# Antibody Fv design against a MYND finger

The target is a MYND finger from Burkholderiales, and the sequence shown may be a single domain of a larger protein. The binding site combines helical residues, a short strand and the adjoining loops.

Target sequence: MKYLVVLAVIAVVYALWRSQRRPPPRQGGTPRSRIAPPQNMVRCAHCGVHLPQGDALWADGRSYCCRAHQEQGPA

The binder is an antibody Fv, with a heavy chain (HC) and a light chain (LC) each numbered sequentially from its first residue.

Starting design: VH: EVKLEESGGGLVQPGGSLKLSCAASGFDVDDYNMSWVRQTPDKRLELVAATQAEPGPKYYPDSVKGRFTISRDRAKNTLYLQMSSLKSEDTAMYYCTRSKDKYSFYFAYWGQGTLVTVSA VL: DIVMTQSQKFMSTSVGDRVTVTCKASQNIYKYVAWYQQKPGQSPKGLIYSATTRASGVPDRFIGSGSGTDFTLTISNVQSGDLAEYFCQQDSMLPPTFGAGTKLELK

This is the structural model for those sequences.
């Protein structure tokens, strides 16, 4: 009996969640002063492209823009 | 033997907080790329946090940046996901994952998952 | 972010058949694709990485192929245990991104 109640609650939660998962229309975003915090930039050790540190693959003391350049190694 | 066991999921109200844990064994959590991947009720898979092998950087998608924090506890060999300002959109099964090696984001190992439900 | 498209949401098959699941990347990802299998009530399980390399313990009837933007997972001699959902995932750039999945069903 209690498992049927739990399943019903889960189903209701899922249905409500599904109805909310569409991208909301913008009603008025954050204030126009949205400023991304400064990010440390790194350079791909293979091709030299600059990218944010958090977006870079890192291994063995070096940063890379993609797995292909990481596998090829530094220039 | 590599094992990952998630815990800390549950039912929480919007705006609430929850801390997920992933107890790891068979490897050192510092040596691998570790990630949290969630599966929403529609079965879609999405990375929500990653921490590259130490001392590598962390990654968060914009949908959770500022609300979720991934961290490791080396002494306990445990990965954490601190979630705050939770929204109904965050309802999902949350999986702890270990990548194949320190170079890739091929998720070679997955835990059993822990369910997070965000509901008014 | 790199979009991974699995155009077939469902595929019907029979035991013993050969089925091909496709996945297309929004840009060149070279060989850096992985495939995962997920059975109902279970966690995803890695099958293939680097487009063609089978993970440990994966039967050789699971065959990955492709490069660049177009990738396939072929399952020969389908078994009842292969009835699951299959996801592709790019491993070329952060963030790793997944396709929406293809569910393999019995005809």
């Amino acid at each position: 009996m209690k498992y049927l109640v739990v399943l019903a609650v889960i189903a209701v939660v899922y249905a409500l969640w599904r109805s909310q998962r569409r991208p909301p229309p913008r009603q008025g975003g954050t204030p126009r002063s949205r400023i991304a915090p400064p990010q440390n930039m790194v350079r791909c050790a293979h091709c030299g492209v600059h990218l944010p540190q958090g977006d870079a693959l890192w291994a063995d003391g070096r940063s890379y823009c993609c797995r292909a350049h990481q596998e090829q190694g530094p220039a | 033997e590599v094992k990952l066991e998630e815990s800390g999921g549950g039912l929480v109200q919007p705006g609430g907080s929850l801390k997920l844990s992933c107890a790891a064994s068979g490897f050192d959590v510092d040596d691998y790329n570790m990630s949290w991947v969630r599966q929403t009720p529609d079965k879609r898979l999405e990375l929500v946090a990653a921490t590259q092998a130490e001392p590598g950087p962390k990654y968060y998608p914009d949908s959770v940046k500022g609300r979720f924090t991934i961290s490791r506890d080396r002494a306990k060999n445990t990965l954490y996901l601190q979630m705050s300002s939770l929204k109904s959109e965050d309802t999902a099964m949350y999986y702890c994952t270990r990548s194949k090696d320190k170079y890739s984001f091929y998720f070679a190992y997955w835990g059993q998952g822990t369910l997070v439900t965000v509901s008014a | 972010d790199i979009v991974m498209t699995q155009s077939q949401k469902f595929m019907s098959t029979s035991v013993g058949d050969r089925v091909t699941v496709t996945c297309k990347a929004s840009q060149n990802i070279y060989k850096y694709v992985a495939w995962y299998q997920q059975k109902p009530g279970q966690s995803p399980k890695g099958l293939i990485y680097s487009a063609t390399t089978r993970a440990s313990g994966v039967p050789d009837r699971f065959i990955g192929s492709g490069s660049g933007t177009d990738f396939t997972l072929t399952i020969s001699n389908v078994q009842s245990g292969d009835l699951a959902e299959y996801f592709c995932q790019q491993d070329s750039m952060l963030p790793p991104t997944f396709g929406a999945g293809t569910k393999l069903e019995l005809k």

All structures and outcomes here come from a prediction model rather than measurement, so real binding may differ.

In the starting design, HC CDR-H2 and CDR-H3 lie along the target's Leu57–Ala59 strand and its flanks. LC CDR-L1 and CDR-L3 meet target Cys66 and the helix bearing Arg67, Ala68 and Glu71, with CDR-L3 also reaching Asp55 and Leu57. Each mutant is made from the running best and compared with it.

## Loop contacts on both chains

The first mutant combines HC p.Tyr103Ile, LC p.Tyr30His and LC p.Ser92Pro, and ranks far worse. In the starting design, HC Tyr103 (CDR-H3) rests against target Ala59 and Gln70 and hydrogen-bonds to Asp60. LC Tyr30 (CDR-L1) touches target Ala68, and LC Ser92 (CDR-L3) forms a main-chain hydrogen bond with target Arg67. The mutant yields no reliable complex. Isoleucine lacks a hydroxyl and proline restricts the backbone, but no single edit can be blamed.

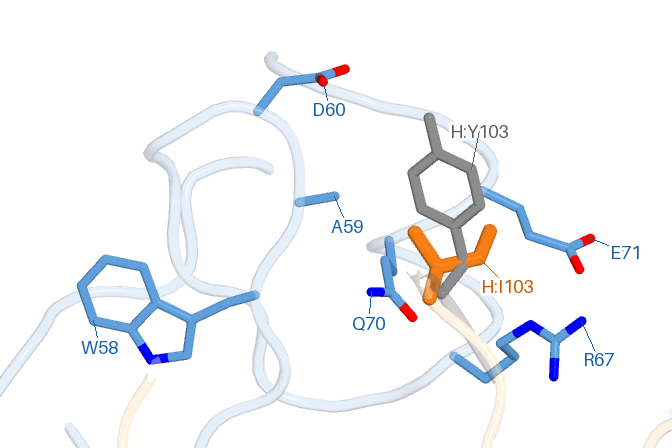
HC p.Tyr103Ile near target Ala59, Asp60 and Gln70, with the old side chain gray, the new one orange and target residues blue. Only one of the repeated predictions is pictured each time, with dashes for its possible hydrogen bonds; the text counts only contacts that most of the models share.

HC p.Pro57Tyr and HC p.Lys58His in CDR-H2, together with LC p.Tyr32Trp in CDR-L1, give a predicted loss. The pose moves, although HC Tyr57 keeps the proline's contacts with target Gln53 and Trp58, and HC position 58 still only grazes target Gly54. LC Trp32 stays against target Arg67 and Glu71 but loses the tyrosine's Ala68 contact and its hydrogen bond to Glu71. That may contribute, though the edits are not separated.

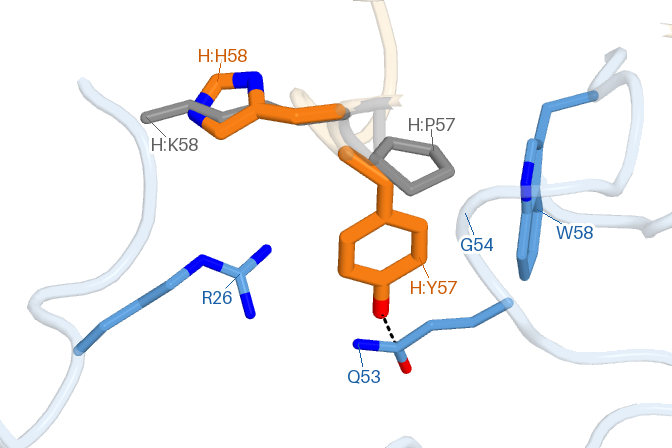
HC p.Pro57Tyr and HC p.Lys58His near target Gln53, Gly54 and Trp58, with the old binder overlaid on the new pose.

The mutant carrying HC p.Lys58Thr, HC p.Ser104Tyr and LC p.Leu94Pro is strongly disfavored by the calculation. No dependable pose emerges. HC Lys58 and HC Ser104 (CDR-H3) only skim target Gly54 and Arg67, respectively, whereas LC Leu94 (CDR-L3) sits against target Asp55 and Leu57. A shorter, rigid proline could undo that packing, or the bulky tyrosine could crowd the interface.

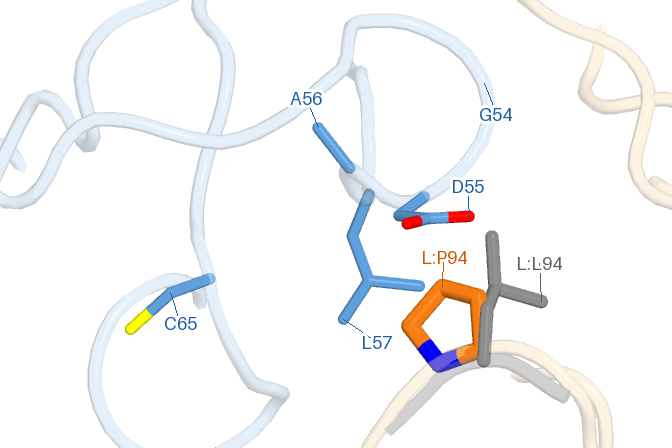
LC p.Leu94Pro near target Asp55 and Leu57, with the mutant overlaid on the earlier pose.

## The light-chain face and its neighbors

LC p.Ser92Tyr gives a predicted gain. The tyrosine keeps the main-chain hydrogen bond to target Arg67 and adds packing against Cys66, which plausibly explains the gain. Elsewhere, HC Gln52 now touches target Leu57, and HC Tyr103 exchanges its hydrogen bond to target Asp60 for a backbone hydrogen bond with Gln70. LC Tyr30 leaves target Ala68. This mutant becomes the running best.

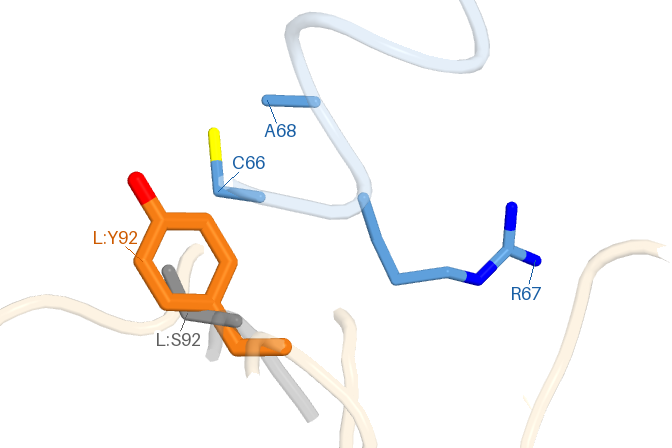
LC p.Ser92Tyr beside target Cys66, Arg67 and Ala68.

With LC p.Tyr32Arg, the design ranks far worse. The tyrosine lies across target Arg67, Ala68 and Glu71 and hydrogen-bonds to the glutamate, while the arginine mutant cannot be placed with confidence. Arginine could in principle pair with target Glu71, but it removes the flat ring and brings a positive charge near target Arg67, either of which may matter.

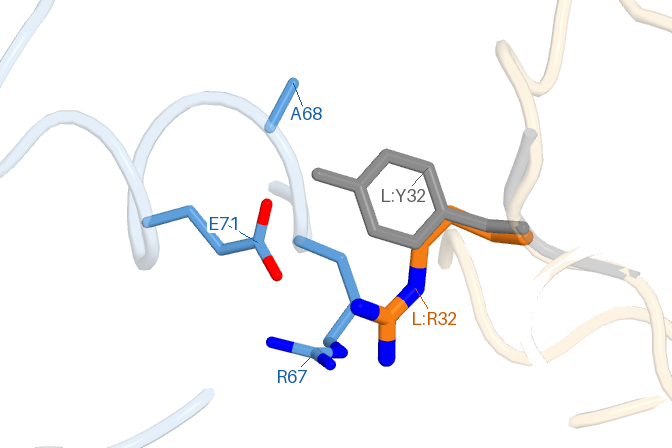
LC p.Tyr32Arg near target Arg67, Ala68 and Glu71, with the mutant overlaid on the earlier pose.

Combining HC p.Tyr59Val, HC p.Tyr103Asp and LC p.Tyr92His produces a predicted loss. In CDR-H2, HC Tyr59 lies against target Asp55, whereas valine merely brushes Gly54. HC Asp103 keeps the backbone hydrogen bond with target Gln70 but gives up the ring's packing on Ala59 and Gln70. LC His92 preserves the Cys66 and Arg67 interactions, and LC Tyr30 regains target Ala68. The smaller HC side chains are therefore the likelier cause, although neither is tested alone.

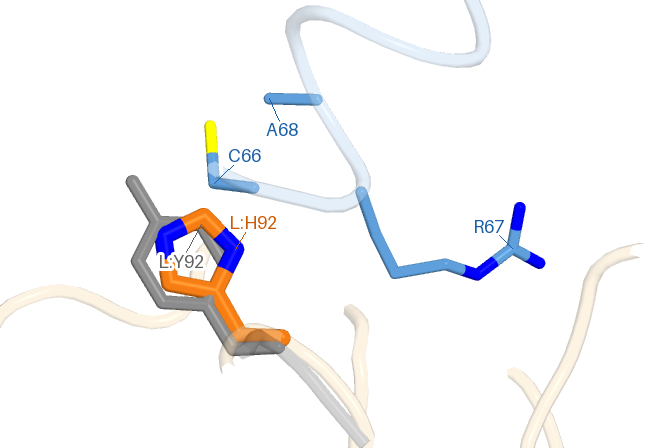
LC p.Tyr92His beside target Cys66, Arg67 and Ala68.

LC p.Leu94Trp brings a large predicted loss. Tryptophan retains the leucine's contacts with target Asp55 and Leu57 and adds a hydrogen bond to the Gly54 backbone, but the pose changes. HC Glu54 gains contacts along target Trp58–Asp60. Meanwhile, the salt bridge from HC Lys102 to target Asp60 breaks, HC Gln52 leaves target Leu57, and HC Tyr103 stops packing against target Gln70. The indole seems too bulky to fit without displacing the Fv.

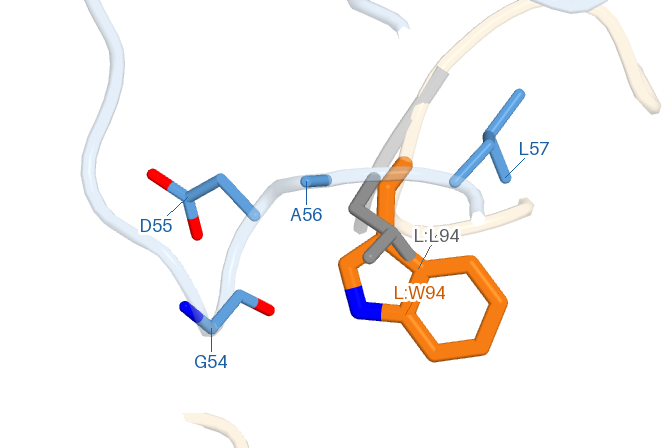
LC p.Leu94Trp beside target Gly54, Asp55 and Leu57.

The mutant with HC p.Pro57Asn, LC p.Tyr32Glu and LC p.Asp91Gln ranks far worse. No credible complex is predicted. The edits remove the proline that meets target Gln53 and Trp58, the ring that covers the target's Arg67–Glu71 helix, and the CDR-L3 charge that forms a salt bridge with Arg67. LC Glu32 might also repel target Glu71. Their separate effects are unknown.

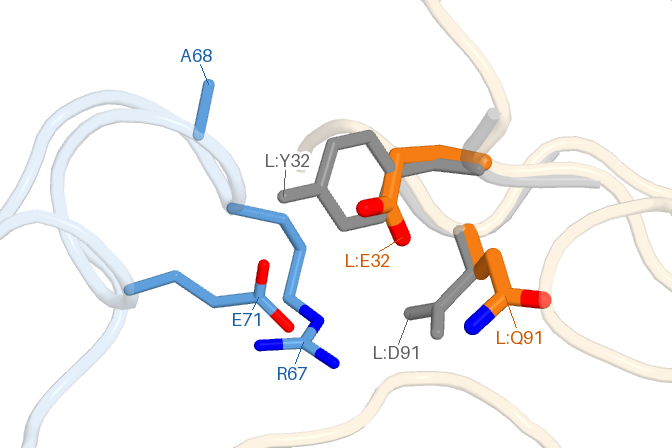
LC p.Tyr32Glu and LC p.Asp91Gln near target Arg67, Ala68 and Glu71, with the mutant overlaid on the earlier pose.

## CDR-H3 beside target Arg67 and Leu57

HC p.Ser104Glu is disfavored by the calculation. Serine hardly reaches target Arg67; glutamate packs against it but forms no salt bridge, despite the opposite charges. The neighboring HC Tyr103 recovers its hydrogen bond to target Asp60 and loses its packing against Gln70. These small exchanges do not clearly explain the result.

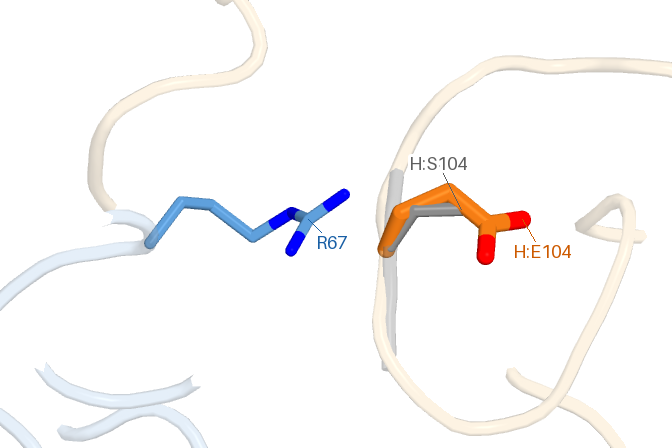
HC p.Ser104Glu beside target Arg67, with the old binder overlaid on the new pose.

For HC p.Phe105Tyr, the predicted loss is large. Both rings contact target Leu57, but the Fv settles differently. HC Gln52 moves from target Leu57 to Trp58, HC Glu54 picks up target Trp58 and Ala59, and HC Lys102 loses its salt bridge with target Asp60. The added hydroxyl finds no hydrogen-bond partner on the target and may be hard to accommodate beside a nonpolar side chain.

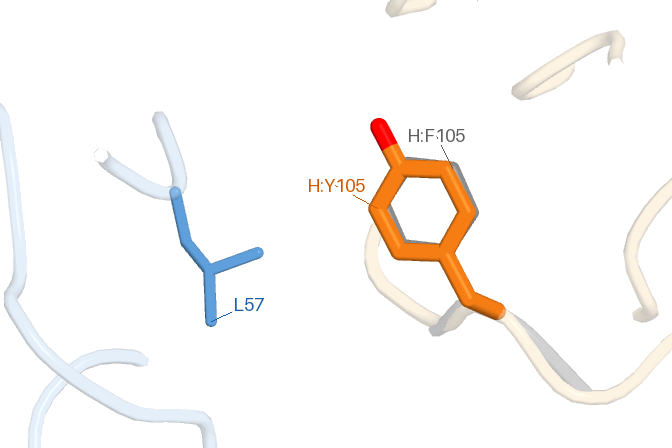
HC p.Phe105Tyr beside target Leu57, with the old binder overlaid on the new pose.

## CDR-H2 and the surrounding contacts

Together, HC p.Gln52Tyr, HC p.Tyr59Lys and LC p.Lys31His rank better. In a shifted pose, HC Tyr52 lies against both target Leu57 and Trp58, keeping the glutamine's hydrogen bond to the Trp58 backbone but not the one to Ala56. HC Lys59 replaces the tyrosine's Asp55 packing with hydrogen bonds to the backbone of target Gln53 and Ala56, where carbonyl oxygens would suit its ammonium group.

In CDR-L1, LC His31 makes no stable target contact, so the lysine's salt bridge with target Glu71 is gone. Also lost are the HC Lys102 salt bridge with target Asp60, the packing of HC Tyr103 on target Gln70, and that of HC Phe105 on target Leu57. The new CDR-H2 contacts may outweigh these losses, but the credit belongs to the set. All three edits enter the running best.

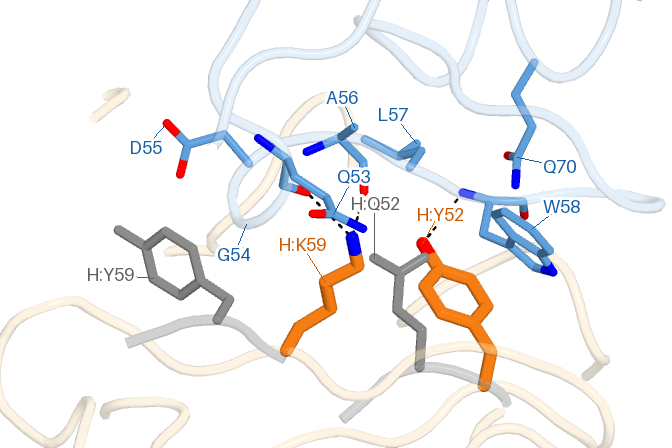
HC p.Gln52Tyr and HC p.Tyr59Lys near target Gln53, Ala56, Leu57 and Trp58.

On this new background, LC p.Tyr32Arg is strongly disfavored by the calculation. The tyrosine still covers target Arg67, Ala68 and Glu71 and hydrogen-bonds to Glu71, and its replacement again leaves no trustworthy pose. The remodeled CDR-H2 apparently cannot compensate.

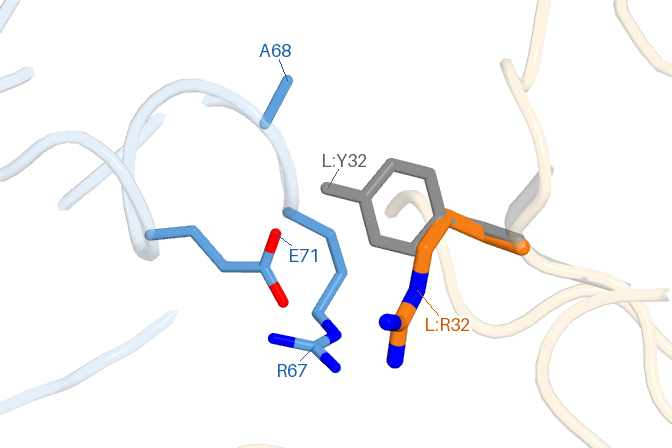
LC p.Tyr32Arg near target Arg67, Ala68 and Glu71, with this mutant overlaid on the preceding pose.

LC p.Leu94Met ranks about the same. Methionine reproduces the leucine's contacts with target Asp55 and Leu57. Set beside the tryptophan result, this suggests room for a medium-sized nonpolar side chain. The running best keeps leucine.

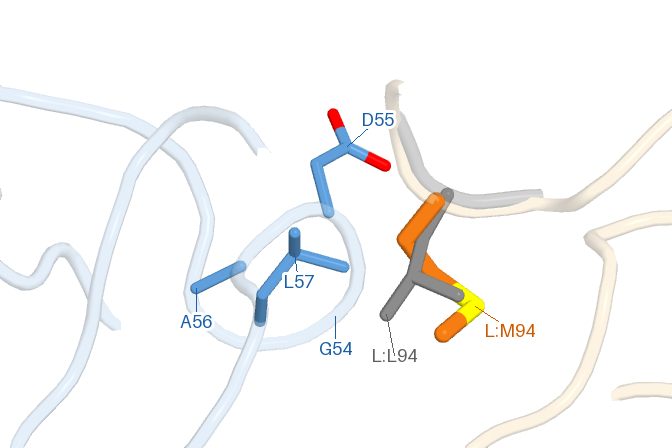
LC p.Leu94Met beside target Asp55 and Leu57, with the old binder overlaid on the new pose.

A large predicted loss follows HC p.Tyr52Arg. Arginine still touches target Trp58 but leaves Leu57, and its hydrogen bonds go to the backbone of Gly54 and Ala56 instead of Trp58. As the pose moves, HC Lys59 trades its bonds to the target backbone for a salt bridge with Asp55, and HC Pro57 slides from target Trp58 to Gln53. HC Glu54 ends up near the like-charged target Asp60. The long, charged side chain appears to pull CDR-H2 out of register with the strand.

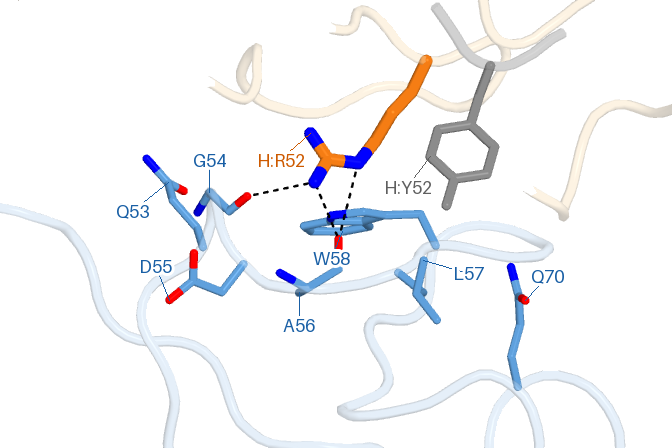
HC p.Tyr52Arg near target Gly54, Ala56, Leu57 and Trp58.

The combination of HC p.Pro55Lys, HC p.Tyr103Phe and LC p.Tyr32Pro ranks far worse. The model finds no convincing arrangement. HC Pro55 (CDR-H2) is only marginally in contact with target Trp58, and phenylalanine retains the ring with which HC Tyr103 meets target Ala59. Removing LC Tyr32 from the target helix is the likeliest cause given the arginine mutants, though it is not isolated here.

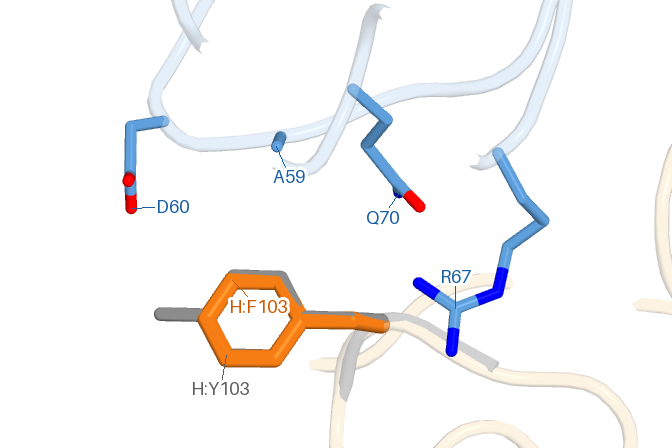
HC p.Tyr103Phe near target Ala59, Asp60 and Gln70, with the mutant overlaid on the earlier pose.

## The resulting interface

The best design overall carries LC p.Ser92Tyr, HC p.Gln52Tyr, HC p.Tyr59Lys and LC p.Lys31His. It ranks far better than the starting design, and its interface is predicted with confidence.

Final design: VH: EVKLEESGGGLVQPGGSLKLSCAASGFDVDDYNMSWVRQTPDKRLELVAATYAEPGPKKYPDSVKGRFTISRDRAKNTLYLQMSSLKSEDTAMYYCTRSKDKYSFYFAYWGQGTLVTVSA VL: DIVMTQSQKFMSTSVGDRVTVTCKASQNIYHYVAWYQQKPGQSPKGLIYSATTRASGVPDRFIGSGSGTDFTLTISNVQSGDLAEYFCQQDYMLPPTFGAGTKLELK

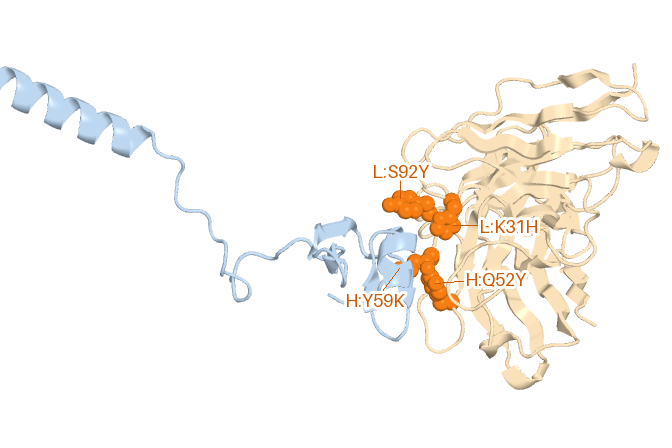
The whole final complex, with the target pale blue, the binder pale orange and side chains that differ from the start as orange spheres.

Around the target helix, the predictions favor tyrosine at LC 32, covering Arg67, Ala68 and Glu71 and hydrogen-bonding to Glu71. They also favor a ring at LC 92 that packs against target Cys66 while the main chain bonds to Arg67. LC Asp91 supplies a salt bridge to target Arg67, and LC Met93 adds to the Cys66 contact, though neither is tested alone.

Along the target strand, the favored combination is HC Tyr52 against Leu57 and Trp58, with HC Lys59 bonding to the backbone of Gln53 and Ala56. HC Pro57 and HC Tyr103 cover target Trp58 and Ala59, respectively, and LC 94 suits leucine or methionine beside target Asp55 and Leu57.

The predictions disfavor arginine at LC 32 or HC 52, tryptophan at LC 94, tyrosine at HC 105 and, less strongly, glutamate at HC 104. Salt bridges to target Asp60 and Glu71 appear dispensable in the final pose. Overall, they favor well-fitted aromatic packing and hydrogen bonds to the target backbone over added charge pairs.